The target was the FAD-binding FR-type domain of nitrate reductase [NADPH] from Pichia angusta. Its site combined a strand surface rich in basic residues with adjoining loops and a short helix.

Target sequence: RKWHKITLAEKEVISSDSRIFKFDLEHSEQLSGLPTGKHLFLRLKDSSGKYVMRAYTPKSSNSLRGRLEILIKVYFPNREYPNGGIMTNLIENLQVGNQIEVKGPVGEFEYV

Starting antibody Fv: VH: QVQLVQSGAEVKKPGASVKVSCKASGYTFTDYYINWMRQAPGQGLEWMGWIDADDGVTTYADKFQGRVTFTLDTSISTAYMELSRLRSDDTAVYYCARFHERKQALDYWGQGTLVTVSS VL: DVVMTQSPLSLPVTLGQPASISCRSSQSLVEGDEKSFLHWYLQKPGQSPQLLIYLESKRASGVPDRFSGSGSGTDFTLKISRVEAEDVGVYYCMQNFQTPPTFGQGTKLEIK

The predicted pose of the binder on its target:
């Protein structure tokens, strides 16, 4: 199980705080069948060049041949919480052609 | 049972290097990040960085950048931390810990390795 | 860096009585509408730290239900409803919302 590079192909604005981020997969067959409601692990660099990694459960997801589309609510900074959602703001600031890393919902099950 | 077993205590002189091992068992080693922390005598905990056991990607705390190197030997499920150009204020117990991605927390820690740096 | 401030630093408690430990962060630890990236560890005498509470309020496996965590973005509390002899040690809060992860100074709990 490995990190896969995905490239932002399109960002569709749905509302003031919600976007569909459409990514091209590095190898189109590797993420097929990603289940709705399961978490992903996302890894990308912050402005200082350090990696941020988060378990992230998208509001919805769709994977088609060579594409992964993720509906994300962006948690913008505000006066009470000046950082907002660190991961979602890093994703919001991506430009078309930028890459991030993803891996599927594989790993150790949560202990009860 | 998840277990992290670290190498034994070390005594070093200033200017030397130390390499601490952290051998994992009871889980799939390459599925997790390994974090390194230290605790100076009578002091709190300080994070040094992490390494992804899958691909060796690292992040080092700024304080240690240029002096610390994390490496892996995945064939024996072992992570290593090497700290160079030791100073007396590097005297501490050094810990490895596993990062659990769903918990976003360090859920299992090694027993610690005392490194003493004295002239 | 995010500064984590614990109080009290020394906590003598009568066996069987409740205990409460406060932790304050210099900035919000909330990512979106998720729980805060705030965790609690116990370091018993002569031992390495062990995870007690993760993501503000979730108990780690094997942790008794007399331990509970709560908080709001910047102010967090660990409560022990009934202190037992085995609870002696130093309690640390820790944030990994922002790199570098940082720990509080520790609260030494002792039976008086």
């Amino acid at each position: 199980r490995k990190w896969h590079k995905i490239t932002l192909a399109e960002k569709e604005v749905i509302s003031s705080d919600s976007r569909i981020f459409k990514f091209d997969l590095e190898h189109s067959e590797q993420l097929s069948g990603l289940p709705t409601g399961k978490h992903l692990f996302l890894r990308l660099k912050d402005s200082s060049g350090k990696y941020v990694m988060r378990a992230y459960t998208p509001k919805s997801s769709n994977s088609l041949r060579g594409r992964l589309e993720i509906l994300i609510k962006v948690y913008f900074p505000n006066r009470e919480y000046p950082n907002g959602g660190i991961m979602t703001n890093l994703i919001e600031n991506l430009q078309v052609g930028n890459q991030i890393e993803v891996k599927g919902p594989v790993g150790e099950f949560e202990y009860v | 049972q998840v277990q992290l077993v670290q190498s034994g205590a070390e005594v070093k002189k200033p200017g030397a290097s130390v390499k601490v091992s952290c051998k994992a068992s009871g889980y799939t080693f390459t599925d997790y990040y390994i974090n390194w922390m230290r605790q100076a005598p009578g002091q709190g905990l300080e994070w040094m960085g992490w390494i992804d056991a899958d691909d060796g990607v690292t992040t080092y705390a700024d304080k240690f950048q240029g002096r610390v190197t994390f490496t892996l030997d995945t064939s024996i499920s072992t992570a290593y931390m090497e700290l160079s150009r030791l100073r007396s204020d590097d005297t501490a117990v050094y810990y490895c810990a596993r990062f659990h991605e769903r918990k976003q927390a360090l859920d299992y820690w090694g027993q610690g390795t005392l490194v003493t740096v004295s002239s | 860096d995010v500064v984590m401030t614990q109080s009290p630093l020394s906590l003598p408690v009568t066996l069987g009585q409740p205990a409460s430990i406060s932790c304050r962060s210099s900035q919000s630890l909330v990512e979106g509408d998720e729980k805060s990236f705030l965790h609690w560890y116990l370091q018993k005498p002569g031992q390495s730290p062990q995870l007690l509470i993760y993501l503000e309020s979730k108990r780690a496996s094997g942790v008794p239900d007399r331990f509970s965590g709560s908080g709001s973005g910047t102010d967090f509390t660990l409560k022990i409803s009934r202190v037992e002899a085995e609870d002696v040690g130093v309690y640390y809060c820790m944030q990994n919302f922002q790199t570098p992860p940082t720990f509080g100074q520790g609260t030494k709990l002792e039976i008086k």

In the starting complex, the heavy chain faced target Phe41, Arg43, Lys50, Met53 and Lys103, while the light chain reached target Arg54, Tyr75 and the helix beginning at Ile86. Numbering is sequential along each chain. Each mutant was made from the best design so far, the incumbent, and compared with it. All structures and outcomes were computed, and none came from an assay.

## Light-chain V30I and E34D

By the model's reckoning, the light-chain V30I/E34D mutant bound about as well as the incumbent. In CDR-L1, Ile30 lay against target Tyr75 and made a backbone hydrogen bond to Tyr81, which valine had only grazed. Light-chain Asp34 hydrogen-bonded to target His39, but heavy-chain Arg102 lost its own bond there, perhaps cancelling the gain. Neither change was kept.

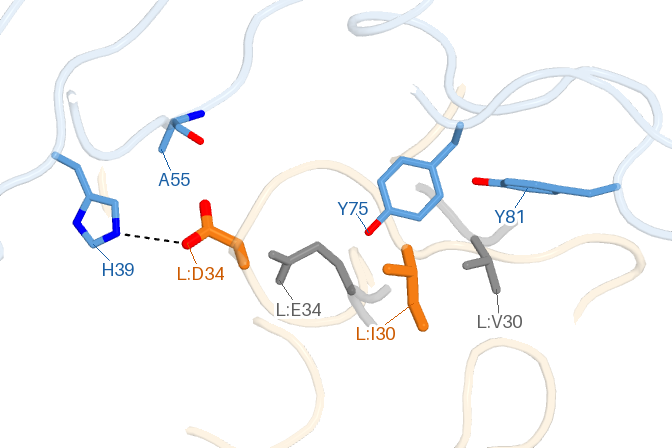
Light-chain V30I and E34D near target His39, Tyr75 and Tyr81, with old side chains gray, new ones orange and target residues blue. Each close-up shows one of several predicted models, with close polar atoms joined by dashes; the text counts only contacts that most of the models share.

## Heavy-chain Y32H, W50V and Q104Y; light-chain D33F

In silico, affinity declined when heavy-chain Y32H, W50V and Q104Y were combined with light-chain D33F. Previously, heavy-chain Gln104 had rested on target Arg54, and light-chain Asp33 had hydrogen-bonded to target Tyr75. The mutant gave no reliable pose from which to assign a cause, and it was discarded.

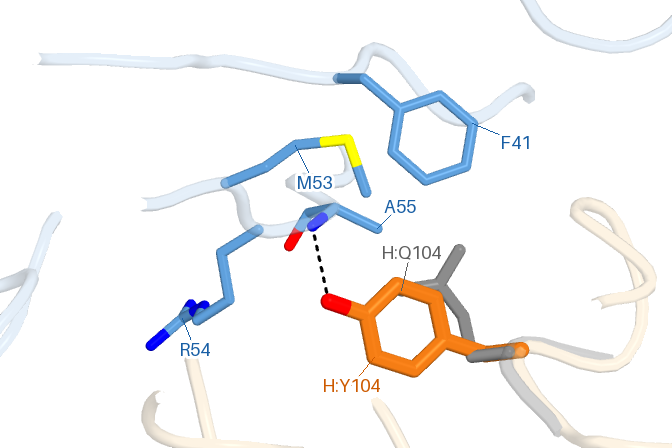
Heavy-chain Q104Y near target Phe41, Met53 and Arg54, with the old binder laid onto the new pose.

## Heavy-chain Q104E; light-chain E34D, F37L and K58N

The prediction for heavy-chain Q104E with light-chain E34D, F37L and K58N was improved binding, and all four were carried forward. In CDR-H3, Glu104 exchanged packing against target Arg54 for a hydrogen bond to the Ala55 backbone. Light-chain Asp34 formed a salt bridge with target Lys73 and hydrogen bonds with Tyr75, where glutamate had lacked a steady partner. Light-chain Leu37 preserved the contact with target Arg54, and light-chain position 58 remained outside the interface. The added negative charge plausibly suited this basic site, although no single change could be credited.

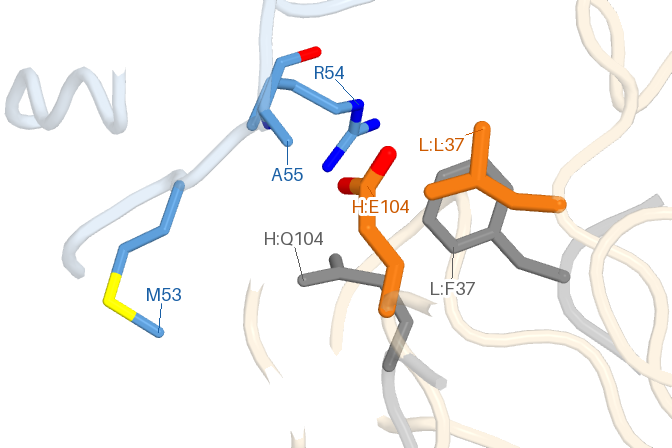
Heavy-chain Q104E and light-chain F37L beside target Met53, Arg54 and Ala55.

## Light-chain E31F and N96Q

With light-chain E31F and N96Q, predicted binding deteriorated sharply, and the incumbent stood. Light-chain Glu31 had paired with target Arg54 and hydrogen-bonded to the backbone of Ile86, Met87 and Thr88, whereas Asn96 in CDR-L3 had only brushed target Arg54. A carboxylate suits the exposed amides at the start of a helix, which a phenyl ring cannot satisfy. E31F was thus the likelier cause, though it was not isolated and no dependable pose emerged.

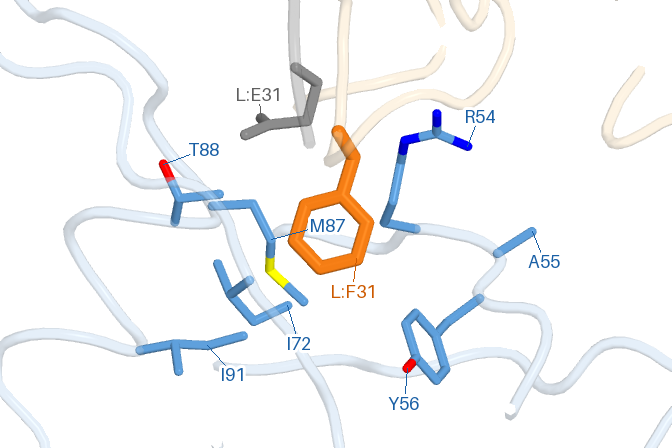
Light-chain E31F among target Arg54, Tyr56, Met87 and Thr88.

## Heavy-chain A53P; light-chain D34G, L37F and N58K

The model judged the mutant carrying heavy-chain A53P and light-chain D34G, L37F and N58K a weaker binder, and it was dropped. Light-chain Gly34 gave up the aspartate's bonds to target Lys73 and Tyr75, a plausible source of the loss. Light-chain Phe37 still met target Arg54, and the other two positions had no steady contact before or after.

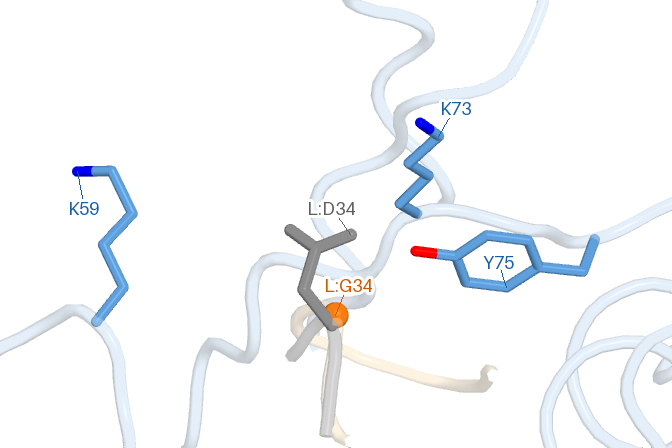
Light-chain D34G near target Lys59, Lys73 and Tyr75.

## Heavy-chain V57W

The computed affinity of heavy-chain V57W was on par with that of the incumbent, which was retained. Tryptophan at this CDR-H2 position leaned on target Tyr51 as valine had, while heavy-chain Asp52 lost a salt bridge to target Arg43. Extra bulk apparently offered no net benefit.

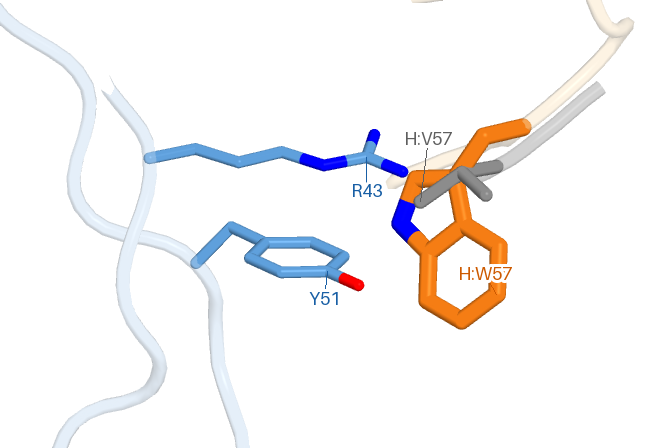
Heavy-chain V57W beside target Arg43 and Tyr51.

## Heavy-chain R102A; light-chain G32W

For heavy-chain R102A with light-chain G32W, the prediction was slightly improved binding, and the mutant became the incumbent. Where glycine had scarcely reached the target, light-chain Trp32 settled into a largely hydrophobic pocket formed by target Leu42, Arg54, Ile72, Met87, Thr88 and Ile91. It also hydrogen-bonded to the backbone of target Ala55, a combination well suited to an indole. In CDR-H3, Ala102 retained the arginine's contact with target His39.

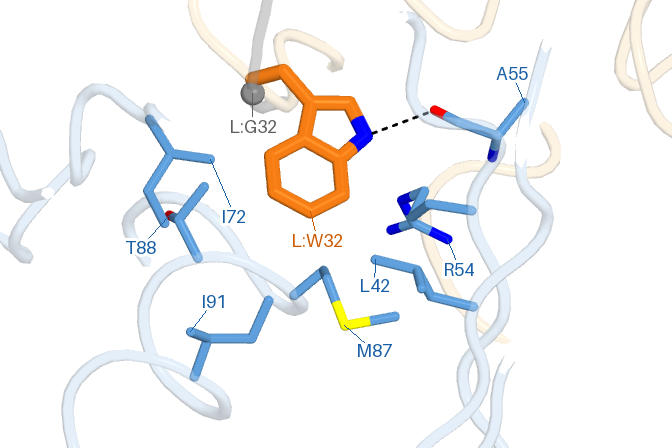
Light-chain G32W among target Leu42, Ala55, Ile72, Met87 and Ile91.

## Light-chain L37Y

With light-chain L37Y, modelled binding held steady. Tyrosine, like leucine, lay against target Arg54, and its hydroxyl found no partner on the target. Leucine was kept.

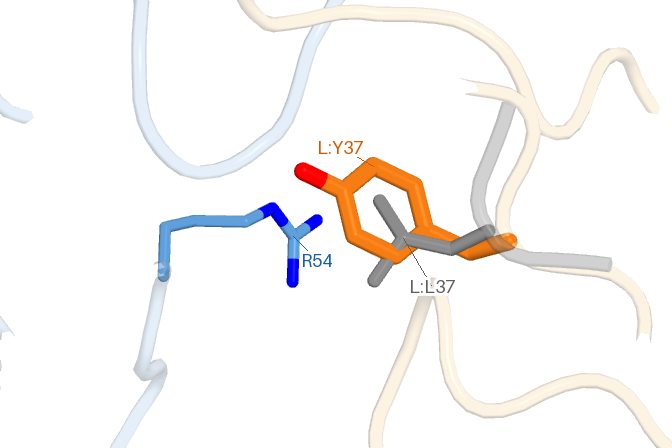
Light-chain L37Y beside target Arg54.

## Light-chain V30I and E31D

By the model's estimate, light-chain V30I with E31D roughly matched the incumbent, and neither was adopted. Light-chain Ile30 touched target Tyr75 as valine had. Light-chain Asp31 maintained both the salt bridge to target Arg54 and the bonds to the helix backbone, suggesting that the carboxylate mattered more than side-chain length.

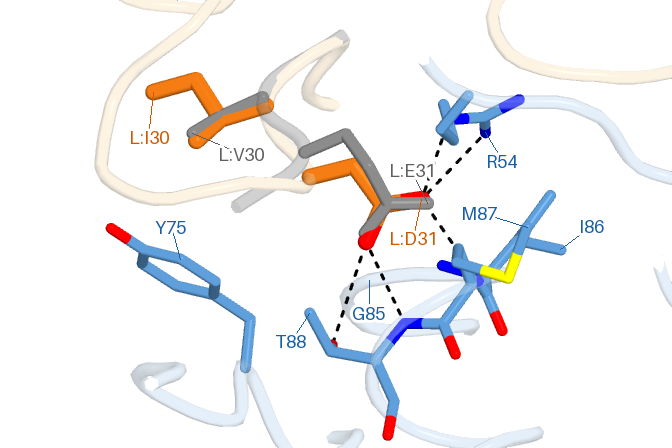
Light-chain E31D and V30I near target Arg54, Tyr75 and Gly85 to Thr88.

## Light-chain W32G

In silico, affinity fell on making the light-chain reversion W32G. Glycine vacated the pocket and lost the hydrogen bond to target Ala55, while light-chain Asp33 lost its salt bridge to target Lys59. Because heavy-chain Ala102 remained, this mutant isolated the contribution of the tryptophan, which was retained.

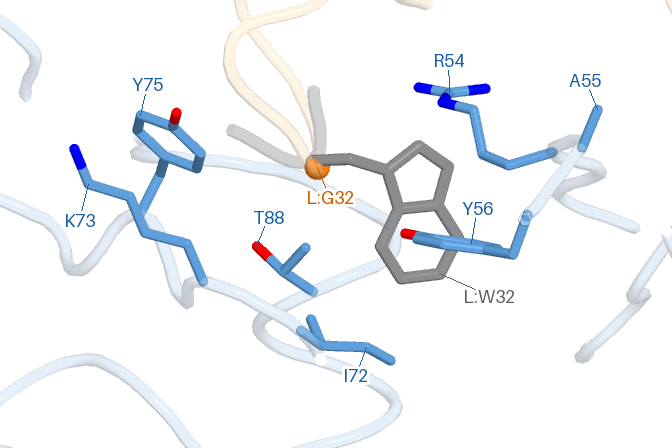
Light-chain W32G near target Ala55, Tyr56, Ile72 and Thr88.

## Light-chain Q27N

The computed verdict on light-chain Q27N was essentially unaffected binding. The shorter amide lost glutamine's hydrogen bond to target Asn83, implying that this CDR-L1 contact contributed little. Glutamine stayed.

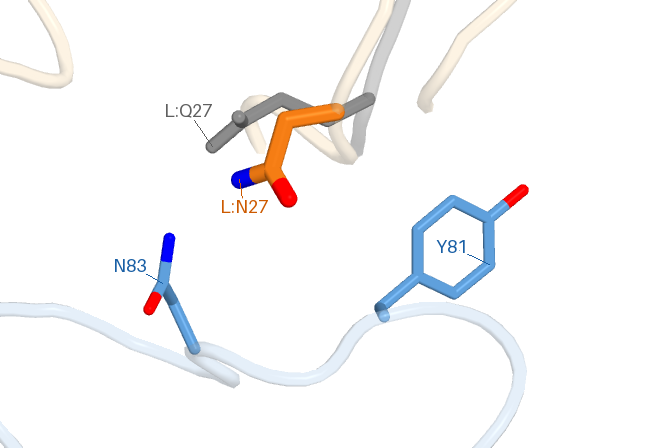
Light-chain Q27N beside target Tyr81 and Asn83.

## Light-chain W32G and L37F

With light-chain W32G and L37F together, predicted binding worsened, and the incumbent stood. Light-chain Phe37 took over leucine's contact with target Arg54, but the pocket was empty again. A ring at this nearby position apparently could not compensate for the tryptophan.

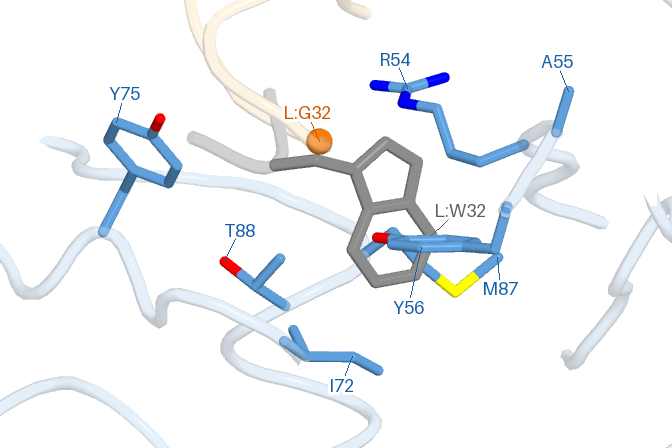
Light-chain W32G near target Arg54, Tyr56, Ile72 and Met87.

## Heavy-chain E101D

The model rated heavy-chain E101D about as good a binder as the incumbent. Aspartate in CDR-H3 still lay against target Phe41 and Val106, but traded the salt bridge with Lys103 for one with Arg1 and a hydrogen bond to His39. The exchange seemed even, and glutamate was kept.

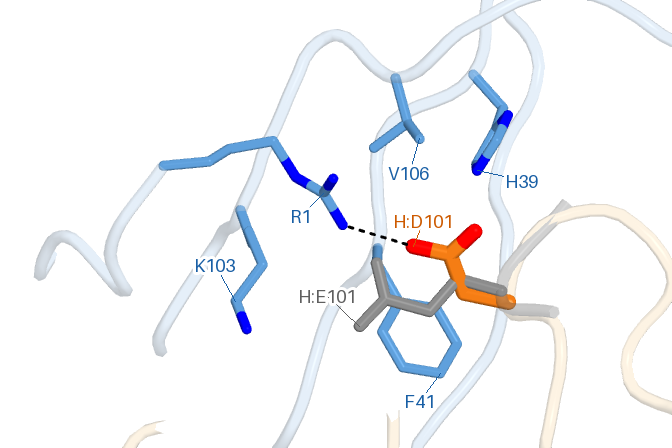
Heavy-chain E101D among target Arg1, His39, Phe41, Lys103 and Val106.

## Heavy-chain V57E

Computed affinity improved slightly with heavy-chain V57E, which was carried forward. Glutamate rested on target Tyr51 just as valine had, so the contacts did not explain the gain. Longer-range attraction to target Arg43 was possible, and would fit the neutral result with tryptophan, but no salt bridge appeared.

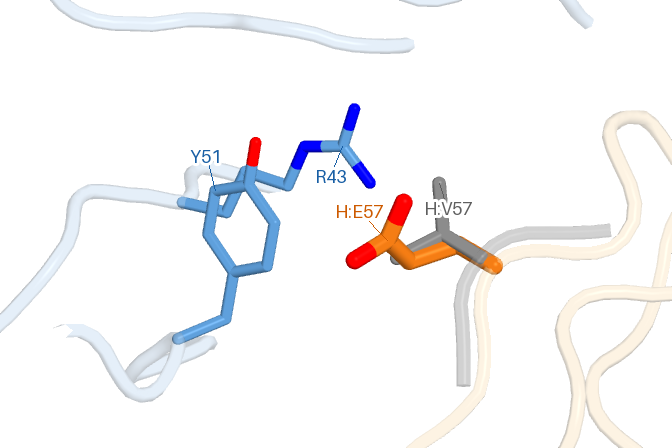
Heavy-chain V57E beside target Arg43 and Tyr51.

## Light-chain E31D, L37F, F97L and Q98L

The prediction for light-chain E31D, L37F, F97L and Q98L was much poorer binding, and none was kept. Light-chain Asp31 and Phe37 preserved the main contacts of their predecessors. In CDR-L3, both leucines still touched target Ile86, and Leu97 kept the backbone bond to target Arg54 but no longer covered Gly85. The heavy chain also lost contacts with target Trp3 and Arg43. Since E31D had been tolerated earlier, suspicion fell on the other changes, although the local contacts did not account for so large a decline.

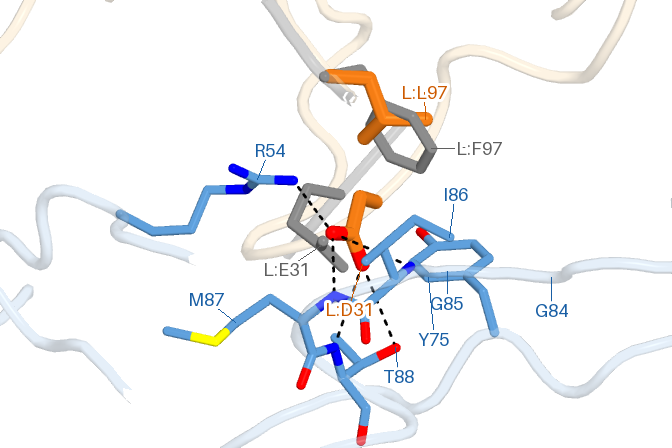
Light-chain E31D and F97L near target Arg54, Tyr75 and Gly84 to Thr88.

## What the site favored

The best design was the mutant that introduced heavy-chain V57E, and it also carried heavy-chain R102A and Q104E and light-chain G32W, E34D, F37L and K58N. It was predicted to bind far better than the starting Fv, with moderate confidence in the modelled interface.

Final sequence: VH: QVQLVQSGAEVKKPGASVKVSCKASGYTFTDYYINWMRQAPGQGLEWMGWIDADDGETTYADKFQGRVTFTLDTSISTAYMELSRLRSDDTAVYYCARFHEAKEALDYWGQGTLVTVSS VL: DVVMTQSPLSLPVTLGQPASISCRSSQSLVEWDDKSLLHWYLQKPGQSPQLLIYLESNRASGVPDRFSGSGSGTDFTLKISRVEAEDVGVYYCMQNFQTPPTFGQGTKLEIK

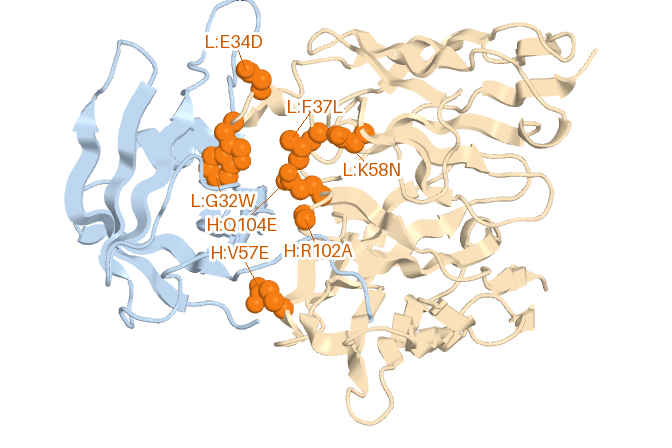
The final complex, with the target pale blue, the binder pale orange and side chains that differ from the start as orange spheres.

The predictions favored an interface anchored by CDR-L1. Light-chain position 31 suited a carboxylate of either length, bridging target Arg54 and the start of the helix, and light-chain position 32 suited a tryptophan filling the hydrophobic pocket. Light-chain Asp34 against target Tyr75, heavy-chain Glu104 against target Ala55 and light-chain Phe97 against target Gly85 and Ile86 were supported only by combined changes. At light-chain position 37, leucine and tyrosine served about equally, while phenylalanine was restored only alongside other changes, always with weaker predicted binding.

Across the strands, the preferred heavy chain was acidic, with Asp55, Asp62 and Glu101 meeting target Arg43, Lys50 and Lys103, respectively, and heavy-chain Glu57 adding a small modelled gain. Extra bulk at heavy-chain position 57 brought no advantage. The predictions argued against emptying the tryptophan pocket and, less directly, against removing the carboxylates at light-chain positions 31 and 34 or replacing light-chain Phe97 and Gln98 with leucines.